# Shaping a minibinder against a mycobacterial phosphatase domain

The target was a Mycobacterium protein annotated as containing a tyrosine-specific protein phosphatase domain.

Target sequence: MQGFASQRSIMYGNIPIRVATVGQLASVPSSVEGARAFMERVYRQLVETHGPQLAAAISALDSPSPIGVGCAAGKDRTGVLIALLHETLGVPREVALAEYLRCAPDPALVGDRLVRLMPAGYRVTPGFRCILEPRPDALLAALTWIDDTHDGVEGYLTTVGVAPATIKRLRRTMVRPPDAPQAG

Starting minibinder: GNEIRPFASFLDQLEYYRDKGKLDYSDEELKEIAEKKDELLEENGLDPDVLFVFSEEQFLAFVKKLAAR

This is the structural model for those sequences.
């Protein structure tokens, strides 16, 4: 277990990326419209402020063996990581967004986990229910920020610490999802 | 080519590898192992709500270390 994160040896494969505190989750706007905007900010902040950690995660995918990835609910950090990989592999963005939706965990499972973290007496709102779903608009906000601030995902990843040789190996060895659905 | 498998949690990954016959722990023991991961992270001042990225070999080695605590 050697790599960028090996300087924190106790962390082997556990990458410290916090996307939202319990207080922030309890403060999600009650409206669906507000909650969507909240999640867009969360995803954008994730890529804006946790670049080195995402670089460590991407670099860890450079392995001869199958890789397991996850987080507290397997939705947001996991989804961003996989989308960054897909873009690096040259997967069209619409396909990467579709895979994000397909791979997301059951919203009921996400809800069960998050509600247990909420303060006593917390009432689930339409906004809270909204964030239990995978939000492709939030993922797109992060990818758009990357496009606006870097030379796409590859430029972003090299800037935040992924070696060019690692990117080349990933492109050679990783299984890609199929391109956009064939015209029927 | 290599594949990436998402898991909804560390415990889900533990259960996956037990179902594959790679781990021989009871449900209670798997829960204890997952708690030891959280304790280890907290002992180092870290939020146990992390992004994890493991190959099978790395995961099984880490589980063995956690179980020995």
């Amino acid at each position: 277990m050697q790599g960028f994160a090996s300087q924190r040896s106790i962390m082997y494969g556990n990458i410290p990326i916090r996307v939202a505190t319990v207080g922030q989750l309890a403060s999600v706007p009650s409206s669906v419209e507000g909650a969507r905007a909240f999640m867009e900010r969360v995803y954008r902040q994730l890529v804006e402020t946790h670049g080195p950690q995402l670089a460590a995660a991407i670099s860890a995918l450079d392995s001869p063996s199958p890789i397991g990835v996850g987080c507290a609910a397997g939705k947001d950090r996991t989804g961003v990581l996989i989308a960054l990989l897909h873009e690096t592999l040259g997967v069209p963005r619409e396909v990467a967004l579709a895979e994000y939706l397909r791979c997301a965990p059951d919203p009921a499972l996400v809800g069960d986990r998050l509600v247990r973290l909420m303060p006593a007496g917390y009432r689930v709102t339409p906004g809270f229910r909204c964030i239990l779903e995978p939000r492709p608009d939030a993922l797109l906000a992060a990818l758009t920020w990357i496009d606006d601030t870097h030379d796409g995902v590859e430029g972003y990843l090299t800037t935040v610490g992924v070696a060019p040789a690692t990117i080349k190996r990933l492109r050679r060895t990783m299984v890609r999802p199929p391109d956009a659905p064939q015209a029927g | 080519g290599n594949e990436i498998r998402p898991f909804a949690s560390f415990l889900d990954q533990l259960e996956y590898y037990r179902d594959k016959g790679k781990l021989d722990y009871s449900d209670e023991e798997l829960k204890e192992i997952a708690e030891k991961k959280d304790e280890l992270l907290e002992e180092n001042g870290l939020d146990p709500d992390v992004l994890f990225v493991f190959s099978e070999e790395q995961f099984l080695a880490f589980v063995k270390k956690l179980a020995a605590r």

Every structure and binding effect described here was predicted by computation, not measured.

## The strands and their surroundings

The first variant combined Phe7Val, Leu51Val and Glu56Lys. Binder Phe7 lay against target Gly68 and shared a backbone hydrogen bond with Val69. Binder Leu51 bonded to the target's Ile15 backbone and touched Ile17, Arg77 and Leu81, while Glu56 only grazed target Pro66. What these substitutions did to predicted binding was weaken it severely, so the starting design remained the current lead. No reliable binding mode emerged. Two shortened hydrophobic side chains may have left gaps, but the three effects could not be separated.

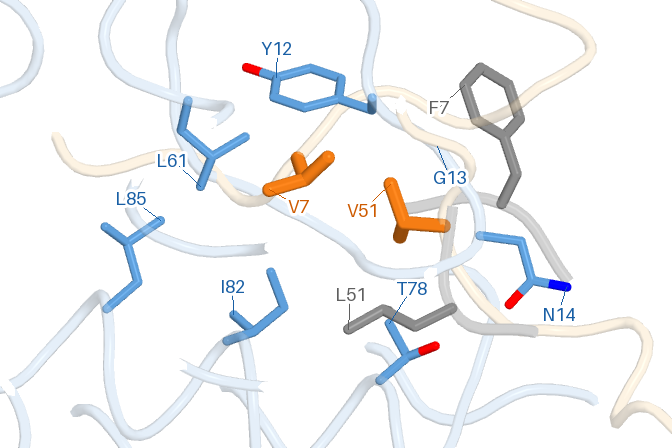
Leu51Val and Phe7Val, old side chains gray and new ones orange, with target residues including Tyr12, Gly13, Leu61 and Ile82 in blue. These views use one predicted model apiece and draw its polar contacts as dashes; the text counts only contacts that most of the models share.

Next came Leu41Tyr, Glu56Tyr and Phe62Ser, all on binder helices. Leu41 rested on target Met11, Phe62 on target Asn14, and Glu56 skimmed Pro66. This variant was expected to bind far less avidly than the current lead. Its placement was uncertain, though trading a phenyl ring for serine could have cost both target contact and the binder's own packing.

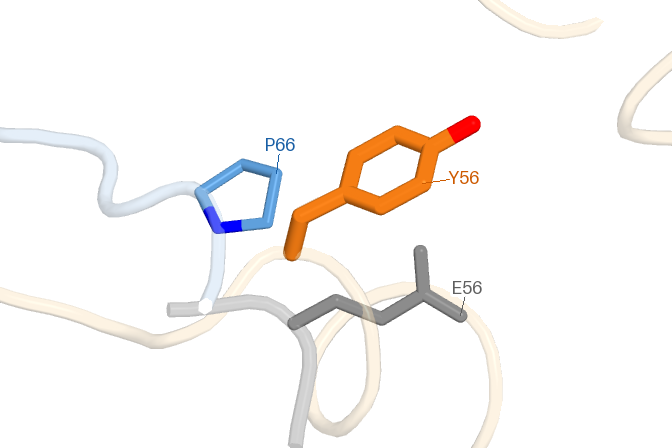
Glu56Tyr beside target Pro66.

Arg5Ala was paired with Glu56Asp. Arg5, in the binder's first strand, made backbone hydrogen bonds to target Ile67 and Val69, and Glu56 had its marginal contact with Pro66. For this variant, the computed affinity declined steeply. The binder adopted a different pose, with Ala5 brushing target Leu25 and Asp56 making no lasting contact. Alanine can form the same backbone bonds but favors strands less, which may have loosened the pairing.

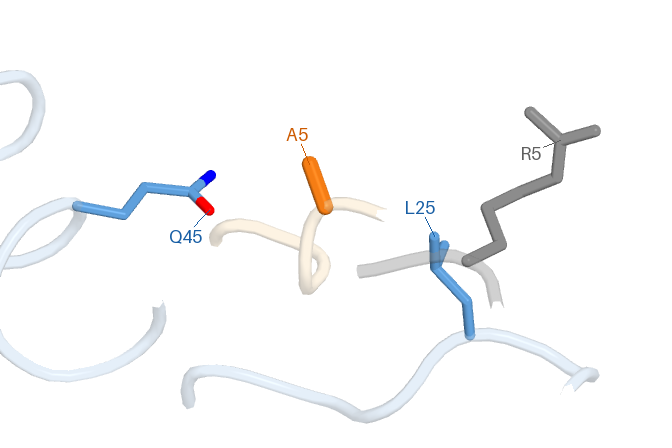
Arg5Ala in superimposed designs, with target Leu25 and Gln45.

Asn2Ile, Asn44Val and Phe52Gln followed. Binder Asn2 hydrogen-bonded to the target's Ser63 backbone and touched Pro64 and Met174, and Asn44 leaned on target Ile10. Phe52, in the binder's second strand, covered target Val69, Gly70 and Cys71 and bonded to the Gly70 backbone. So, this variant versus the current lead: it was predicted to bind much more weakly. It found no dependable pose. Losing the Asn2 amide or the Phe52 ring could each have contributed.

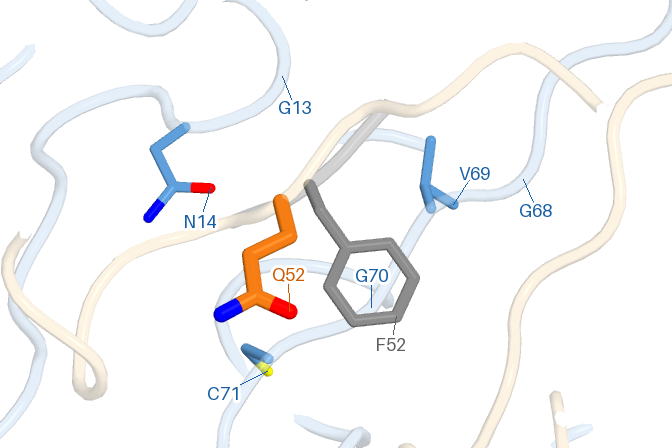
Phe52Gln with target Gly13, Asn14 and Gly68 through Cys71.

## Helix, loop and strand contacts

Lys37Arg altered a residue on the binder's second helix that only just reached target Asn14. What it did to modelled binding was strengthen it, and the variant became the current lead. Arg37 hydrogen-bonded to Asn14, and binder Val53 gained contact with target Ile15. The charge was unchanged, so the benefit probably came from the guanidinium group's longer reach and additional hydrogen-bond donors.

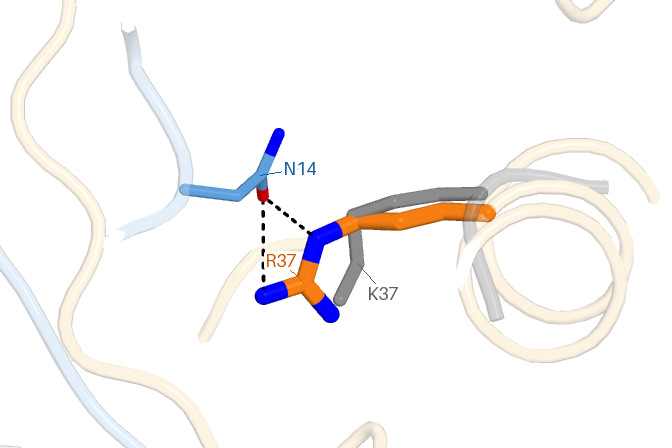
Lys37Arg beside target Asn14.

Ile4Ala shortened a first-strand side chain nestled among target Leu61, Val69 and Met174. The variant was predicted to bind much less avidly than the current lead. It could not be placed with confidence. As a lone substitution it was informative: this hydrophobic patch apparently needed more filling than a methyl group provided, and isoleucine's preference for strands may also have mattered.

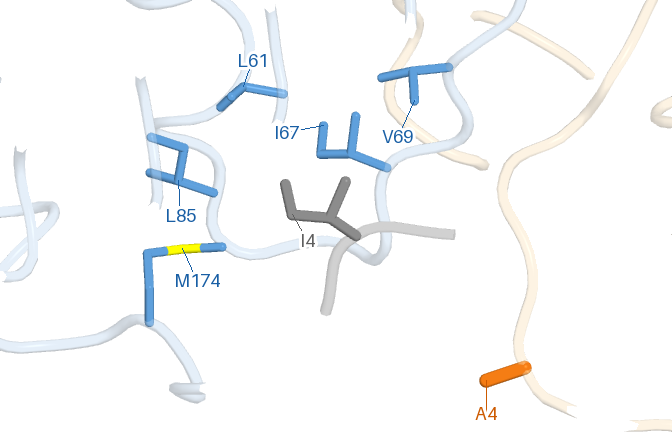
Ile4Ala overlaid on the current lead's pose, with target Leu61, Ile67, Val69, Leu85 and Met174.

Leu46Phe came with Ser55Thr. Binder Leu46, in a loop, contacted target Met11 and Pro16, while Ser55, in the second strand, sat lightly against target Ser63, Ser65, Pro66 and Ile67. Here the predicted affinity fell sharply. Phe46 kept both partners and Thr55 pressed against Ser65, but binder Ala8 lost its hydrogen bond to target Arg113 and Val50 lost contact with target Ile15. The added bulk may have nudged the binder, although the local contacts explained little.

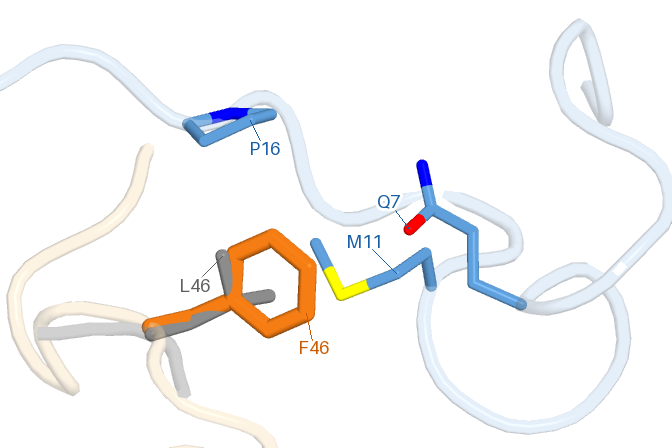
Leu46Phe in superimposed designs, with target Gln7, Met11 and Pro16.

Phe52His, Val53Tyr and Phe54Ile rewrote three consecutive second-strand residues. Binder Phe52 covered target Val69 through Cys71. Val53 bonded to the target's Gly13 backbone and fitted among Ile15, Ala57, Ala60 and Val69, while Phe54 lay over Gly13 and bonded to the Gly68 backbone. Set against the current lead, this variant was modelled as a far weaker binder. No convincing complex formed. Tyrosine may have overfilled the space around Val53, though either neighbor could have shared responsibility.

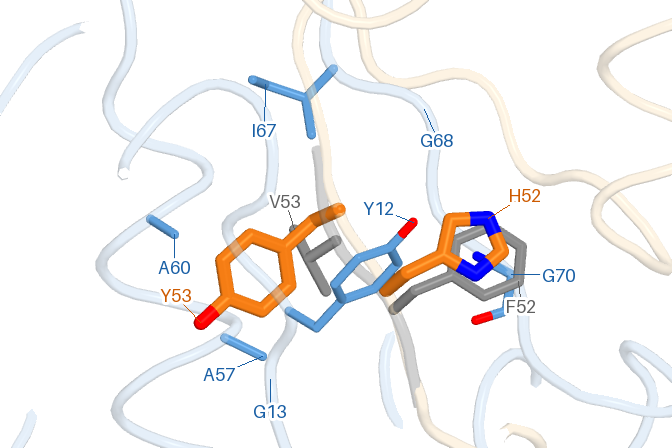
Val53Tyr and Phe52His with target residues including Gly13, Ala57, Ala60 and Gly70.

Ser55Leu changed only the binder serine skirting target Ser63, Ser65, Pro66 and Ile67. Its effect on predicted binding was to weaken it drastically. The pose became unreliable. Together with the threonine variant, this suggested little room at position 55, however light the serine's contacts had looked.

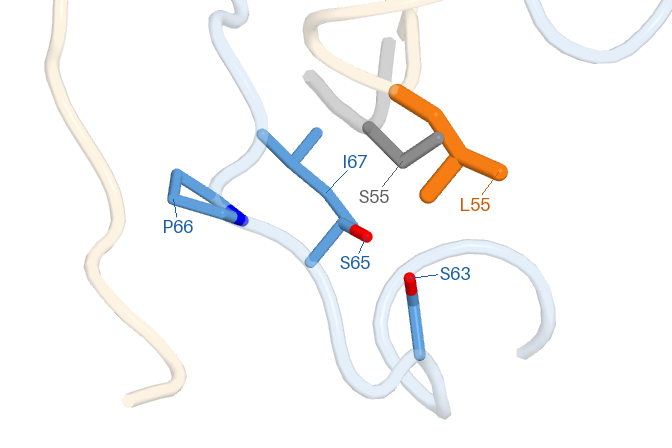
Ser55Leu with target Ser63, Ser65, Pro66 and Ile67.

## The loop facing Arg113 and the binder's ends

Glu3Lys, Ser9Asn and Phe54Val were made together. Binder Glu3 paired with the backbone of target Ile67, Ser9 hydrogen-bonded to target Arg113, and Phe54 covered target Gly13 while bonding to Gly68. This variant was expected to bind less avidly than the current lead. Lys3 and Val54 kept their backbone bonds, and Val54 touched target Tyr12 and Gly68, but Asn9 merely brushed target Leu109.

The pose shifted, costing binder Asn2 its contacts with Ser63 and Met174, and Ile4 its contact with Val69. Binder Asp38 gained a salt bridge to Arg113, and Arg37 bonded to the target's Cys71 backbone but came close to the like-charged Arg113. The new bonds apparently did not repay the losses.

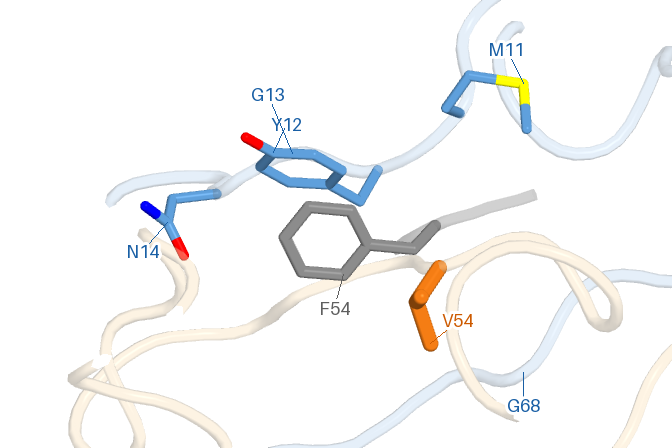
Phe54Val with target Met11 through Asn14 and Gly68.

Ala8Gly removed the methyl group from a binder loop residue whose backbone hydrogen-bonded to target Arg113. For this variant, the computed affinity declined. The bond survived, so the contacts gave no explanation. Glycine may have made the loop more flexible and costlier to order.

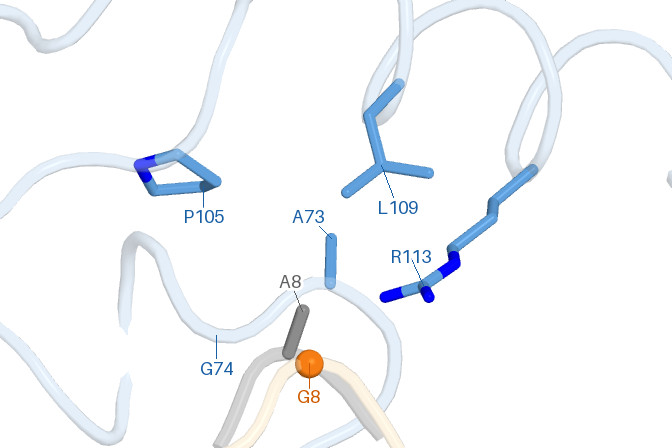
Ala8Gly with target Ala73, Gly74, Pro105, Leu109 and Arg113.

Ser9Gln, Asp12Asn and Val53Met came next. Binder Ser9 and Asp12 held target Arg113 through a hydrogen bond and a salt bridge, respectively, and Val53 occupied its niche by target Ala57 and Ala60. So, this variant versus the current lead: predicted binding was much weaker. There was no trustworthy pose to inspect. Neutralizing Asp12 precluded its salt bridge, and methionine, like tyrosine, may have been too large at position 53.

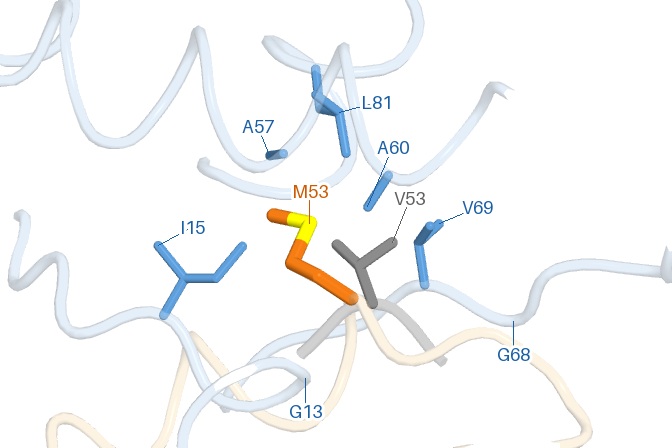
Val53Met overlaid on the current lead's pose, with target residues including Ile15, Ala57, Ala60 and Val69.

Gly1Arg and Arg69Glu changed the binder's two ends. Gly1 glanced off target Pro64 and Pro66, and binder Arg69 had no persistent partner. What the pair did to modelled binding was weaken it. Neither new residue held on to the target, while binder Asn44 gained contact with target Gln7, and Asp49 touched and hydrogen-bonded to target Ala72. These changes did not account for the decline.

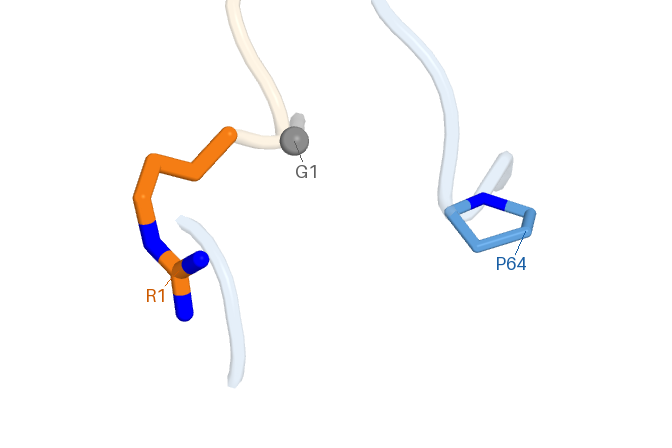
Gly1Arg near target Pro64.

Ser9Thr added a methyl group to the binder serine bonded to target Arg113. The variant was predicted to bind less avidly than the current lead. Thr9 touched Arg113 without hydrogen-bonding to it, and binder Ala8 lost its bond to that arginine too. With asparagine and glutamine also appearing in variants predicted to be weaker, serine's small size seemed to suit this polar contact.

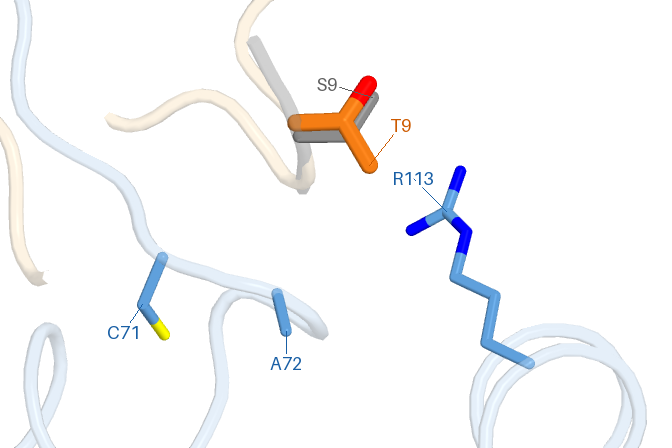
Ser9Thr with target Cys71, Ala72 and Arg113.

## The flanking helices and the strand faces

Leu40Val and Asn44Phe altered the binder's second helix, where Leu40 met target Ile10 and Asn44 now met target Met11. The predicted affinity dropped a long way. Neither replacement kept a stable contact, and the pose shifted, breaking hydrogen bonds from binder Asn2 to target Ser63 and from binder Glu56 to target Pro66. A shorter side chain beside a bulkier one may have changed how the helix sat.

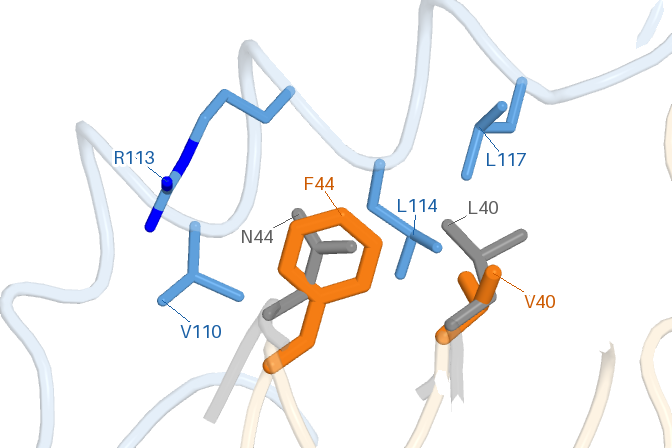
Asn44Phe and Leu40Val in superimposed designs, with target Val110, Arg113, Leu114 and Leu117.

Gln13His changed a residue on the binder's first helix that lightly touched target Gly68. Compared with the current lead, the variant was computed to bind far more weakly. His13 actually made fuller contact with Gly68, so no lost contact explained the result. Perhaps the rigid ring was poorly accommodated beside the paired strands.

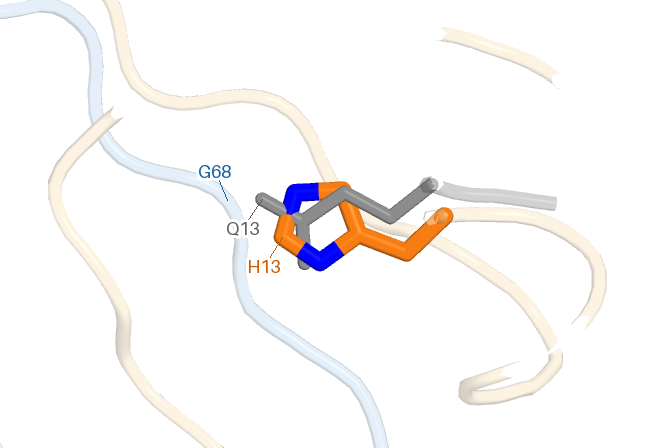
Gln13His beside target Gly68.

Arg5Ile and Phe52Trp changed one residue in each binder strand. Arg5 bonded to the backbone of target Ile67 and Val69, and Phe52 lay across target Val69, Gly70 and Cys71. What these substitutions did to predicted binding was strengthen it, making this variant the current lead. Both positions kept their contacts, while binder Asn2 gained contact with target Pro64 and backbone bonds to Thr173 and Val175. Isoleucine may have steadied the strand in a way alanine could not, and tryptophan offered a broader ring over the exposed backbone around Gly70. Neither was tested alone.

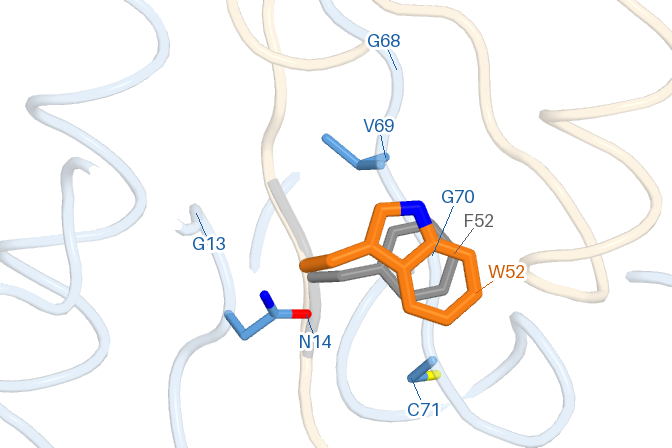
Phe52Trp with target Gly13, Asn14 and Gly68 through Cys71.

Ala8His, Leu46Tyr and Phe54Met were then combined. Binder Ala8 had its backbone bond to target Arg113, and Leu46 now touched just target Pro16. Phe54 spanned target Tyr12, Gly13 and Asn14 and bonded to Gly68. This variant was expected to bind more avidly than the current lead, and it took that place.

His8 kept the Arg113 bond, reached target Ala73, Gly74 and Pro105, and hydrogen-bonded to the Cys103 backbone. Tyr46 touched target Ser6, Met11 and Pro16, and Met54 retained Gly13 and Gly68. Binder Asn2 gained a bond to target Ser65 but lost Pro64 and Met174, and Gln13 lost Gly68. Histidine's new contacts made it an attractive explanation, but no variant isolated it.

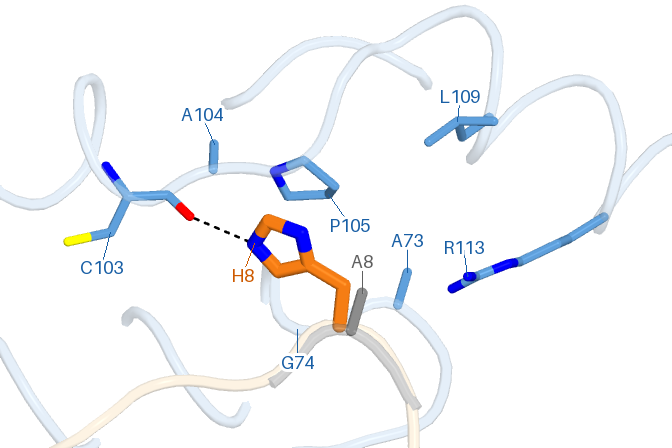
Ala8His with target residues including Ala73, Gly74, Cys103, Pro105 and Arg113.

## What this target wants

That last variant was the best overall, carrying Arg5Ile, Ala8His, Lys37Arg, Leu46Tyr, Phe52Trp and Phe54Met. Its interface was modelled with confidence, and it was predicted to bind far better than the starting design.

Final minibinder: GNEIIPFHSFLDQLEYYRDKGKLDYSDEELKEIAEKRDELLEENGYDPDVLWVMSEEQFLAFVKKLAAR

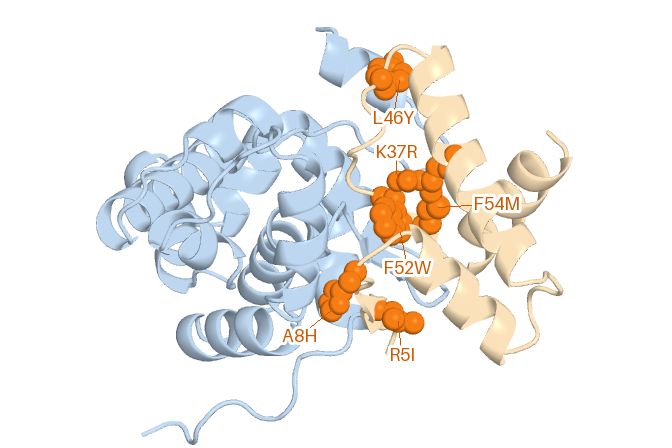
The final complex, with the target pale blue, the binder pale orange and side chains differing from the start as orange spheres.

The predictions favored backbone pairing by two binder segments: residues 3 to 7 with target Ile67 and Val69, and residues 51 to 54 with target Gly13, Ile15, Gly68 and Gly70. Hydrophobic side chains supported this pairing, with Ile4 in the patch around target Leu61 and Met174, Leu51 against target Ile17 and Leu81, and a compact Val53 by target Ala57 and Ala60. Ile5, a large aromatic at 52 and Met54 suited the strands, on evidence from combined substitutions.

Around this core, the models favored Arg37 bonding to target Asn14, the only gain traced to a single substitution. The best design also used Asn2 to bond to the target backbone, His8 near target Cys103, Tyr46 over target Met11 and Pro16, and binder Asp47 and Asp49 in salt bridges with target Arg18 and Arg77.

The predictions argued against alanine at binder position 4, glycine at 8, threonine at 9, histidine at 13 and leucine at 55. More tentatively, they disfavored enlarging Val53, putting a polar residue at 52, or neutralizing Asp12. Light contact did not mean spare room, and added contacts were no guarantee of tighter predicted binding.